# Designing a nanobody against an archaeal MPN domain protein

The target was an MPN domain-containing protein from Archaea, possibly one domain of a longer chain.

Target sequence: MQQISRIDRETLGFILGASRSSHPREFAGVLRAAGDVVKEVLILPGTLSSDESAVLRLHMLPIDPSACGTVHSHPSTSASPSGEDLAMFAKFGYIHIIAASPYDERSWKAYNHRGEEVILEVVG

Starting nanobody (VHH) sequence: QVQLQESGGGLVQAGGSLRLSCAASGSISSYQVWTWYRQAPGKQREWVATMSQSGSTQYASSVEGRFTLSRDNAKNTVYLQMNSLKPEDTAVYYCNLWTTDGQYWGQGTQVTVSS

Co-folded model of the target and the binder:
């Protein structure tokens, strides 16, 4: 079982910046890891041009064996998962990040597939 | 701040090739995701190709095998090589860049493929 315990600083910076740039639309992407470090975000087709909830788009993802989890943003100040988020976390990936307004270093949280908060050490 | 300039569009016969360029000017952060979109008259903007931060590429099924995305980091430029062009590829092609500091769009370049 691949354990994800860390996130790359540039990758986190990108997540927060992309979320700010998308606001009030939700940003969504797929996470890739190198070892135990979240290292890259893949932007989902269609995310860039839609007002639809990012969670709906994540539910339609094909299986990607290189992916370790998902990221999406909330336009609100809450990084807590909705019931819909929890359902998606249970089906797809090992680590899930939610970024919330104002999308700074204190405005995001990570979760495992059960929706339990996990702490990712920021490295780099 | 950051400006994107597309070039390389034009009129070409079916079966022909074009290479589009998108050059970024200004100061851009190191984390970059480059994307091409296209929009034909009366249609929604359609995703074409994406290059991730690592350099991996993904393509829409309608262009896979015919289009190739590449990057020249020294010039802050990405290229979309479009081969085996079809009339249905006719559109305005837009470059899009995501960075840590924001999202940027070019003004677009027209590609017209005659039958």
């Amino acid at each position: 079982m691949q354990q994800i315990s860390r996130i790359d600083r540039e990758t986190l910076g990108f997540i927060l910046g992309a979320s700010r740039s998308s606001h009030p639309r939700e940003f969504a992407g797929v996470l890739r890891a190198a070892g135990d470090v979240v290292k890259e975000v893949l932007i989902l087709p269609g995310t860039l041009s839609s007002d639809e909830s990012a969670v709906l788009r994540l539910h339609m993802l094909p299986i990607d064996p290189s992916a370790c989890g998902t990221v999406h943003s909330h336009p609100s100040t809450s990084a807590s998962p909705s019931g819909e988020d929890l359902a998606m976390f249970a089906k797809f990936g090992y680590i899930h990040i939610i970024a919330a307004s104002p999308y700074d270093e204190r405005s995001w949280k990570a979760y495992n597939h059960r929706g339990e908060e996990v702490i990712l050490e920021v490295v780099g | 701040q950051v400006q994107l300039q597309e070039s390389g569009g034009g009129l070409v016969q079916a079966g022909g090739s074009l290479r589009l360029s998108c050059a970024a000017s200004g100061s851009i952060s190191s984390y970059q995701v480059w994307t091409w979109y296209r929009q034909a008259p009366g249609k929604q903007r359609e995703w074409v190709a994406t290059m991730s931060q690592s350099g991996s590429t993904q393509y829409a099924s309608s262009v896979e095998g015919r289009f190739t995305l590449s990057r020249d980091n020294a010039k802050n430029t990405v290229y979309l090589q479009m081969n085996s062009l079809k009339p249905e590829d006719t559109a305005v092609y837009y470059c899009n860049l995501w960075t840590t500091d924001g999202q940027y769009w070019g003004q677009g370049t027209q590609v017209t493929v005659s039958s």

Residues are numbered sequentially along each chain, without an antibody numbering scheme. Every structure and binding effect described here was computed, so none has the standing of a measurement.

## The site

The target offered a helical stretch from E10 to S22, strand residues R32 and K39 to I43, and loop residues including F27, P45 and L48. This surface mixed hydrophobic side chains, such as F14, L42 and I43, with charged ones, such as E10, R32 and E40.

In the starting model, the nanobody's CDR1 met the target's E10, T11, F14, V41 and I43. CDR2 made hydrogen bonds to R32 and E40, while CDR3 reached G13, F14, A18, F27 and I43. The binder's framework residues Y37 and W47 rested against the target's L48 and P45, respectively.

Each step applied one or two swaps to the parent sequence, meaning the best design up to that point, and was judged against it.

## Step 1: T35→F + W98→G

With T35→F in CDR1 and W98→G in CDR3, the nanobody was a far poorer predicted binder. W98 had lain against the target's F14, A18, F27 and I43, whereas T35 had made no steady contact. The variant could not be placed reliably on the target. Glycine probably left that hydrophobic patch uncovered, although the added bulk at 35 may also have contributed. Neither swap was kept.

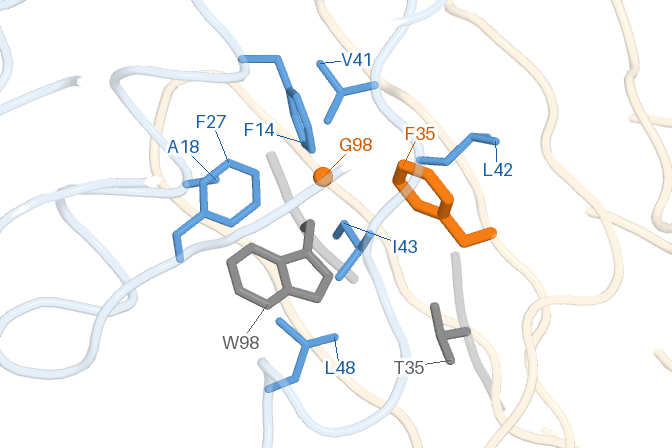
T35→F and W98→G near target residues F14, A18, F27 and I43, with old side chains in gray, new ones in orange and target residues in blue. The close-ups each come from a single predicted structure, whose polar contacts are dashed; the text goes by what most predictions agree on, which may be fewer bonds.

## Step 2: Y31→R + S52→I

Predicted affinity was much lower after Y31→R in CDR1 and S52→I in CDR2. Y31 had nestled against the target's E10, T11 and F14 and hydrogen-bonded to the backbone of V41, while S52 had bonded to E40. No trustworthy binding geometry emerged. Arginine lacks tyrosine's ring and isoleucine lacks serine's hydroxyl, so either swap could have been responsible.

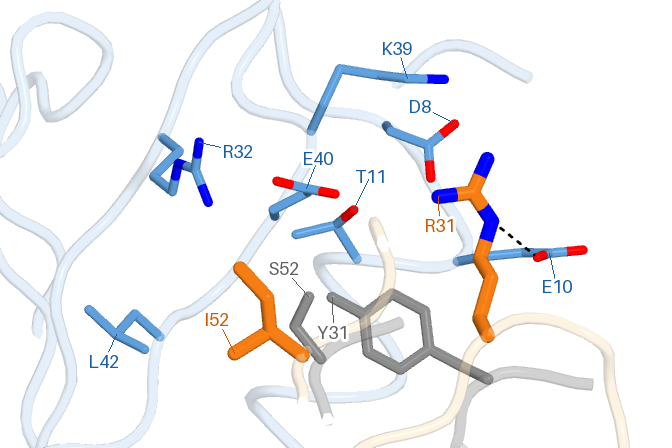
Y31→R and S52→I with target residues E10, T11, R32, E40 and L42.

## Step 3: Y31→V + T99→N

The pair Y31→V + T99→N scored below the parent sequence. T99, in CDR3, had only grazed the target's F14, so it had much less to lose than Y31. Valine is hydrophobic but short, and its side chain cannot bond to the V41 backbone. That made position 31 the likelier cause, though the variant's placement was too uncertain to show new contacts.

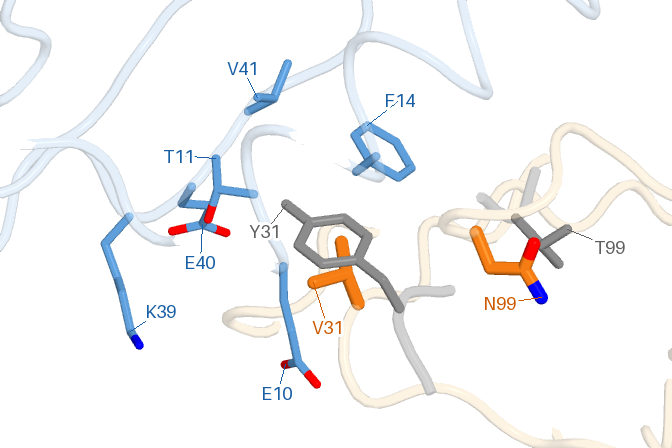
Y31→V and T99→N with target residues E10, T11, F14 and V41.

## Step 4: S54→F + S56→P

Two CDR2 swaps, S54→F + S56→P, were predicted to impair binding severely. S54 had bonded to the target's E40 through both side chain and backbone, and S56 had bonded to R32. The model no longer settled on a clear complex. Both hydroxyls were gone, and a bulky ring beside a rigid proline may have distorted the loop.

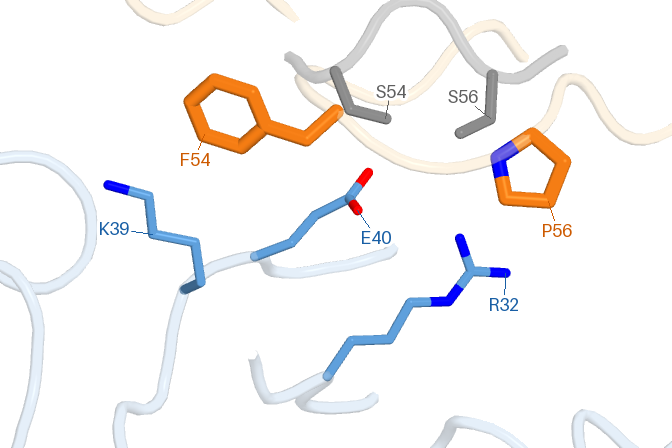
S54→F and S56→P with target residues R32, K39 and E40.

## Step 5: Y31→S + S52→W

The design carrying Y31→S + S52→W fell far below the parent sequence in predicted binding. It gave up the tyrosine beside the target's F14 and the serine bonded to E40, and no dependable pose remained. Serine at 31 kept a hydroxyl but probably lacked the reach to use it, while tryptophan may have crowded position 52. The starting design remained the parent sequence.

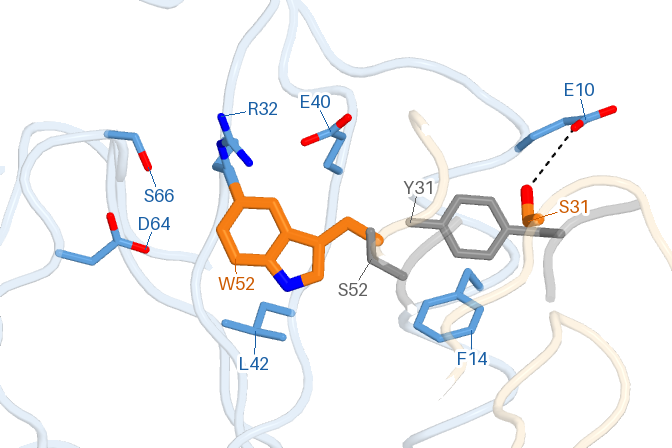
Y31→S and S52→W with target residues E10, F14, R32, E40 and L42.

## Step 6: Q53→L

Q53→L, in CDR2, made a better predicted binder. The glutamine had only brushed the target's E40. Leucine settled against it, and the backbone at 53 formed a hydrogen bond to it. Elsewhere, the binder's Q103 gained a hydrogen bond to the target's S21.

Leucine beside glutamate can seem odd, but glutamate has a nonpolar stem beneath its charged tip. Leucine plausibly covered that stem while the backbone supplied a polar partner. L53 was carried forward.

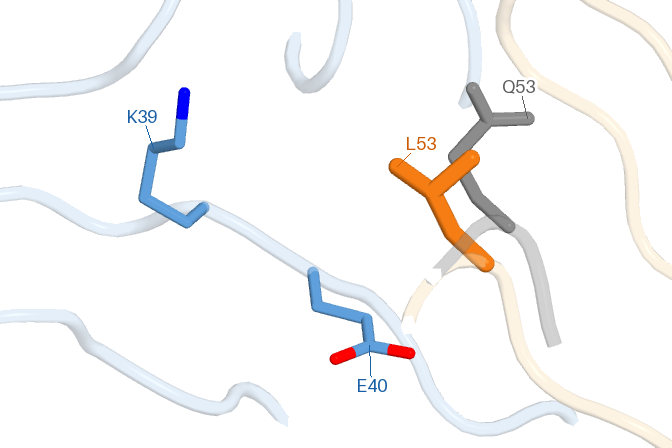
Q53→L beside target residues K39 and E40.

## Step 7: S52→A

On its own, S52→A lowered predicted affinity sharply. Serine's hydrogen bond to the target's E40 disappeared, and alanine made only glancing contact with E40 and L42. The bond between the binder's Q103 and the target's S21 was lost too. Because the swap removed just a hydroxyl and added no bulk, it suggested that position 52 needed a polar attachment to the target. Serine stayed.

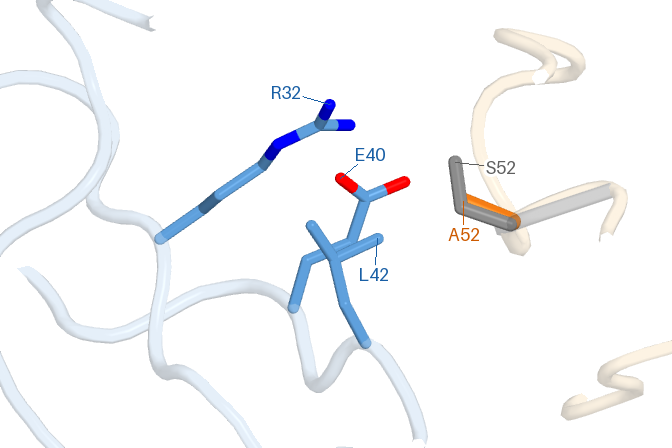
S52→A with target residues R32, E40 and L42.

## Step 8: Y31→E

Y31→E gave a much poorer predicted binder. The variant had no well-defined position on the target, but this time the loss could be assigned to position 31 alone. Glutamate could not supply the aromatic surface that had met the target's T11 and F14. It also brought a negative charge near E10 and E40, which may have added repulsion.

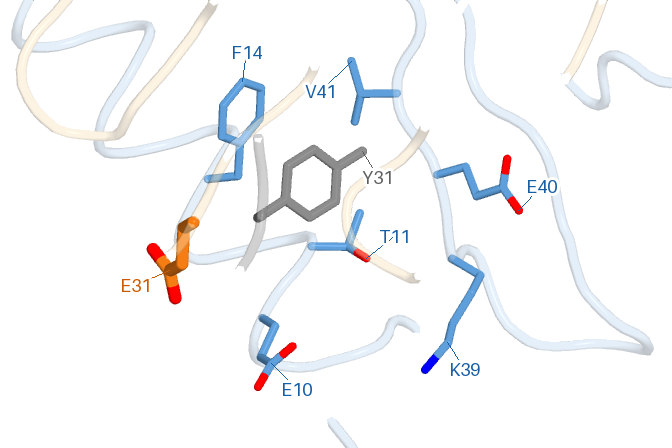
Y31→E with target residues E10, T11, F14, E40 and V41.

## Step 9: S52→Q + M56 in place of S56

Together, S52→Q + S56→M were predicted to improve binding. The serines had bonded to the target's E40 and R32, respectively. Q52 instead lay along L42 and hydrogen-bonded to the backbone of I43, while M56 contacted L42 and P62.

Glutamine thus kept a polar attachment at 52, with a different partner, and flexible methionine added hydrophobic contact nearby. Covering L42 may have more than repaid the lost serine bonds. Neither swap was tested alone, so the credit belonged to the pair, and both joined L53 in the parent sequence.

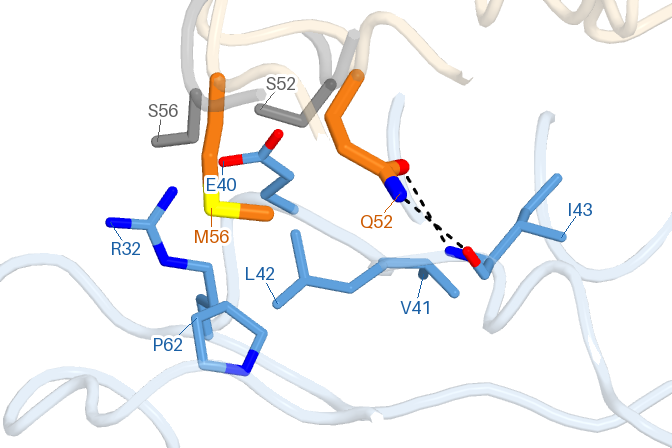
S52→Q and S56→M with target residues R32, E40, L42, I43 and P62.

## Step 10: Y31→N

Predicted affinity dropped steeply with Y31→N, and the modelled complex became unreliable. Asparagine is neutral and can form hydrogen bonds, so charge repulsion could not explain every loss at this position. A reading that fitted all the replacements was that tyrosine offered a broad ring for the target's F14 and its neighbors together with the reach to bond to the V41 backbone.

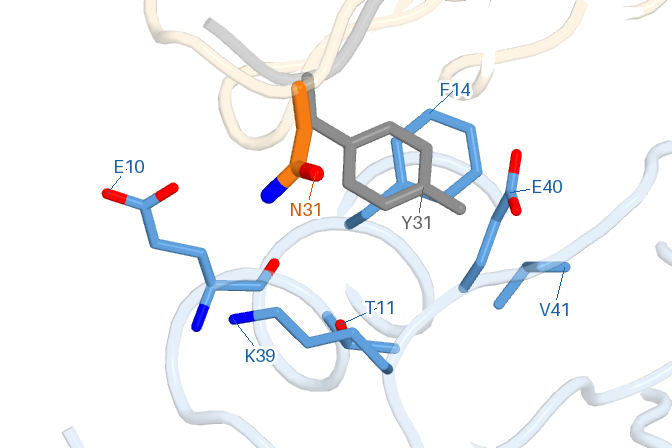
Y31→N with target residues E10, T11, F14 and V41.

## Step 11: S30→F + T99→V

S30→F + T99→V left predicted binding about the same. In CDR1, F30 leaned on the target's E10, to which serine had hydrogen-bonded. V99 skimmed F14, where threonine had skimmed F14 and A18. The binder also lost the contacts of Y31 with E10, V33 with F14 and T100 with G13. The new ring may have offset these losses, but the pair offered no advantage and was not kept.

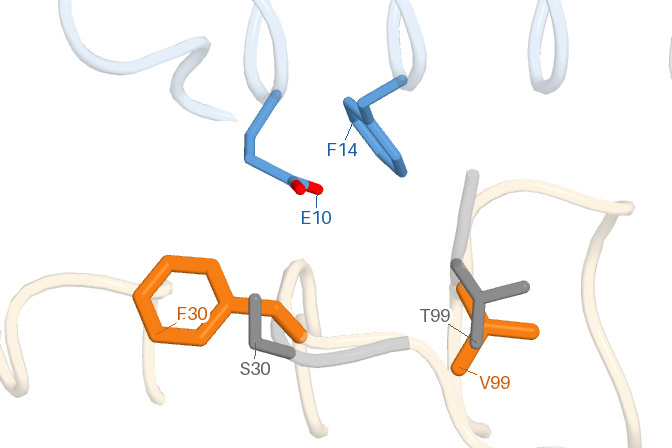
S30→F and T99→V beside target residues E10 and F14.

## Step 12: S29→T + G102→W

The variant with S29→T in CDR1 and G102→W in CDR3 scored far below the parent sequence. Position 29 made no steady contact before or after. G102 had sat lightly by the target's G17 and S21, and tryptophan now pressed against S21.

The binder's neighboring Q103 lost its side-chain and backbone hydrogen bonds to S21, although Y31 gained a backbone bond to the target's E10. The large ring may have displaced CDR3 from the helix, but an effect of T29 could not be excluded.

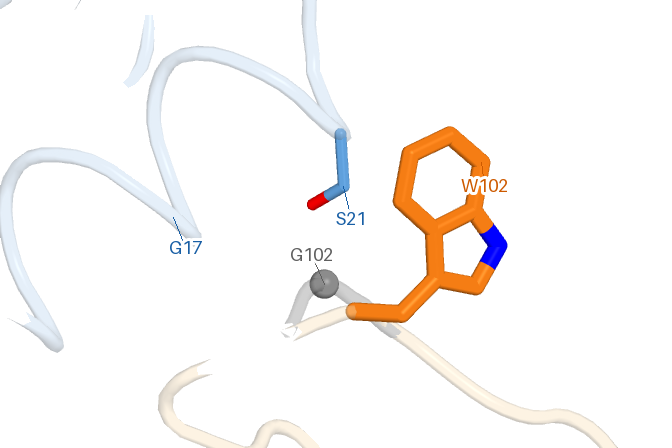
G102→W beside target residues G17 and S21.

## Step 13: Q52→R + W98→Y

Q52→R + W98→Y was predicted to impair binding greatly. Q52 had engaged the target's L42 and the I43 backbone, and W98 had covered the patch around F14 and F27. The variant yielded no credible arrangement. Arginine brought extra length and a charge near the target's R32, while tyrosine offered a smaller, more polar ring than tryptophan. Either could have spoiled the fit.

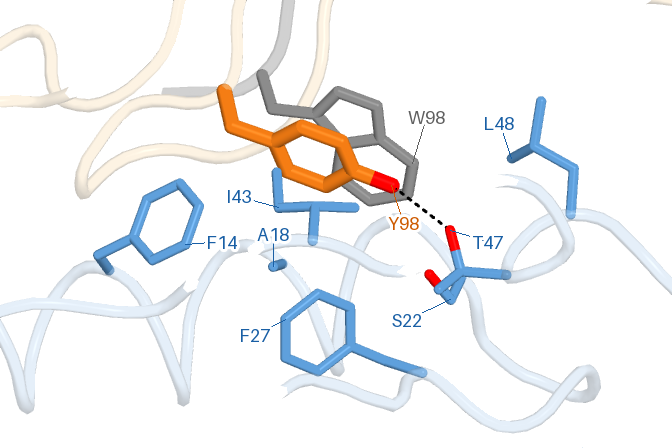
W98→Y with target residues F14, A18, F27 and I43.

## Step 14: Q52→I + M56→W

A far poorer predicted binder came from Q52→I + M56→W. Both original residues had touched the target's L42, and M56 had also reached P62. With the binding mode now uncertain, only chemistry offered clues. Isoleucine could not replace glutamine's bond to the I43 backbone, and rigid tryptophan may not have fitted where methionine did. Q52 and M56 were retained.

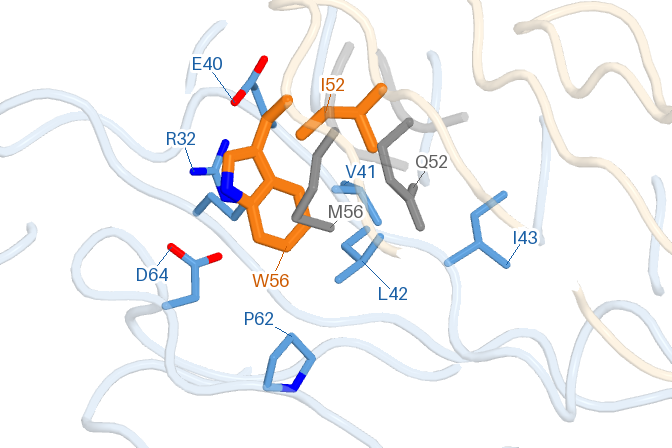
Q52→I and M56→W with target residues R32, L42, I43 and P62.

## Step 15: T35→M + D101→S

Predicted affinity was higher with T35→M + D101→S. Threonine had made no steady contact, but M35 reached the target's I43, joining the binder's V33 and W98 around that residue. Position 101, in CDR3, had no lasting contact in either form, and one hydrogen bond from the binder's Q103 to the target's S21 was lost.

Methionine plausibly filled spare room beside I43, although removing aspartate's charge may also have helped. Both swaps entered the parent sequence.

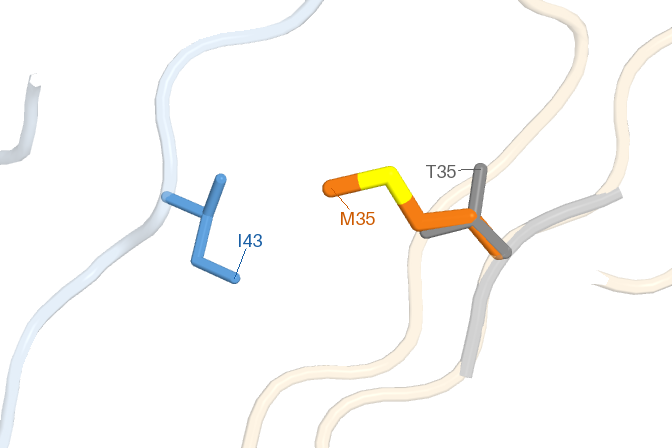
T35→M beside target residue I43.

## Step 16: S54→N

S54→N scored below the parent sequence. By now S54 was hydrogen-bonded to both R32 and E40 of the target. Asparagine kept the side-chain and backbone bonds to E40 and added some packing there, but lost R32. The binder's L53 also lost its backbone bond to E40. The larger amide probably shifted a turn that suited a compact hydroxyl, and serine stayed.

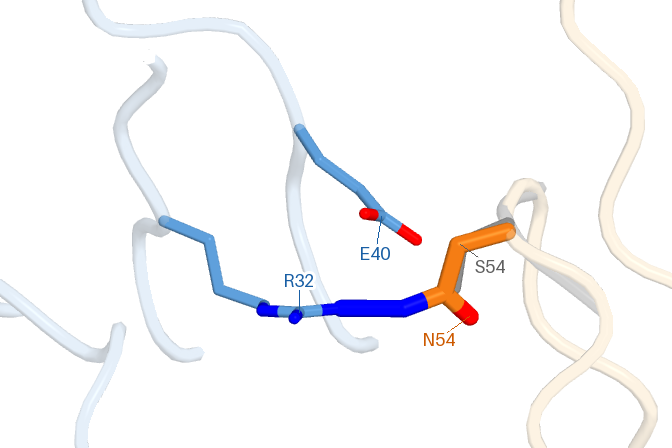
S54→N between target residues R32 and E40.

## The final design

The best design came from step 15 and carried T35→M + S52→Q + Q53→L + S56→M + D101→S. It was a far better predicted binder than the starting nanobody, and its interface was modelled with confidence.

Final sequence: QVQLQESGGGLVQAGGSLRLSCAASGSISSYQVWMWYRQAPGKQREWVATMQLSGMTQYASSVEGRFTLSRDNAKNTVYLQMNSLKPEDTAVYYCNLWTTSGQYWGQGTQVTVSS

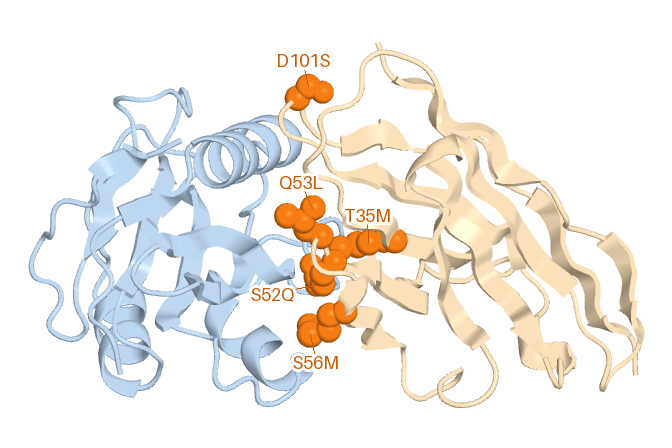
The whole final complex, with the target in pale blue, the binder in pale orange and side chains that differ from the start as orange spheres.

## What this target wants from a binder

The predictions favored hydrophobic cover for the target's F14, A18, F27 and I43, supplied by the binder's W98 with help from V33 and M35. Both replacements of W98 fared badly, though each came with another swap. The evidence was firmer for Y31, which combined ring contacts with a bond to the target's V41 backbone and outperformed charged and neutral polar replacements tested alone.

In CDR2, the predictions favored a neutral hydrogen-bonding side chain at 52, best as glutamine paired with methionine at 56 over the target's L42. Leucine suited position 53 beside E40, and a small serine suited 54 between R32 and E40. Around the edges, the binder's Y37 and W105 met L48, W47 met P45, and Q103 met S21, though none of these was varied.

The predictions argued against replacing Y31, removing the polar group at 52 or enlarging S54. More tentatively, since the swaps came in pairs, they disfavored shrinking W98, proline at 56, arginine at 52, and large rings at 35, 52, 56 or 102.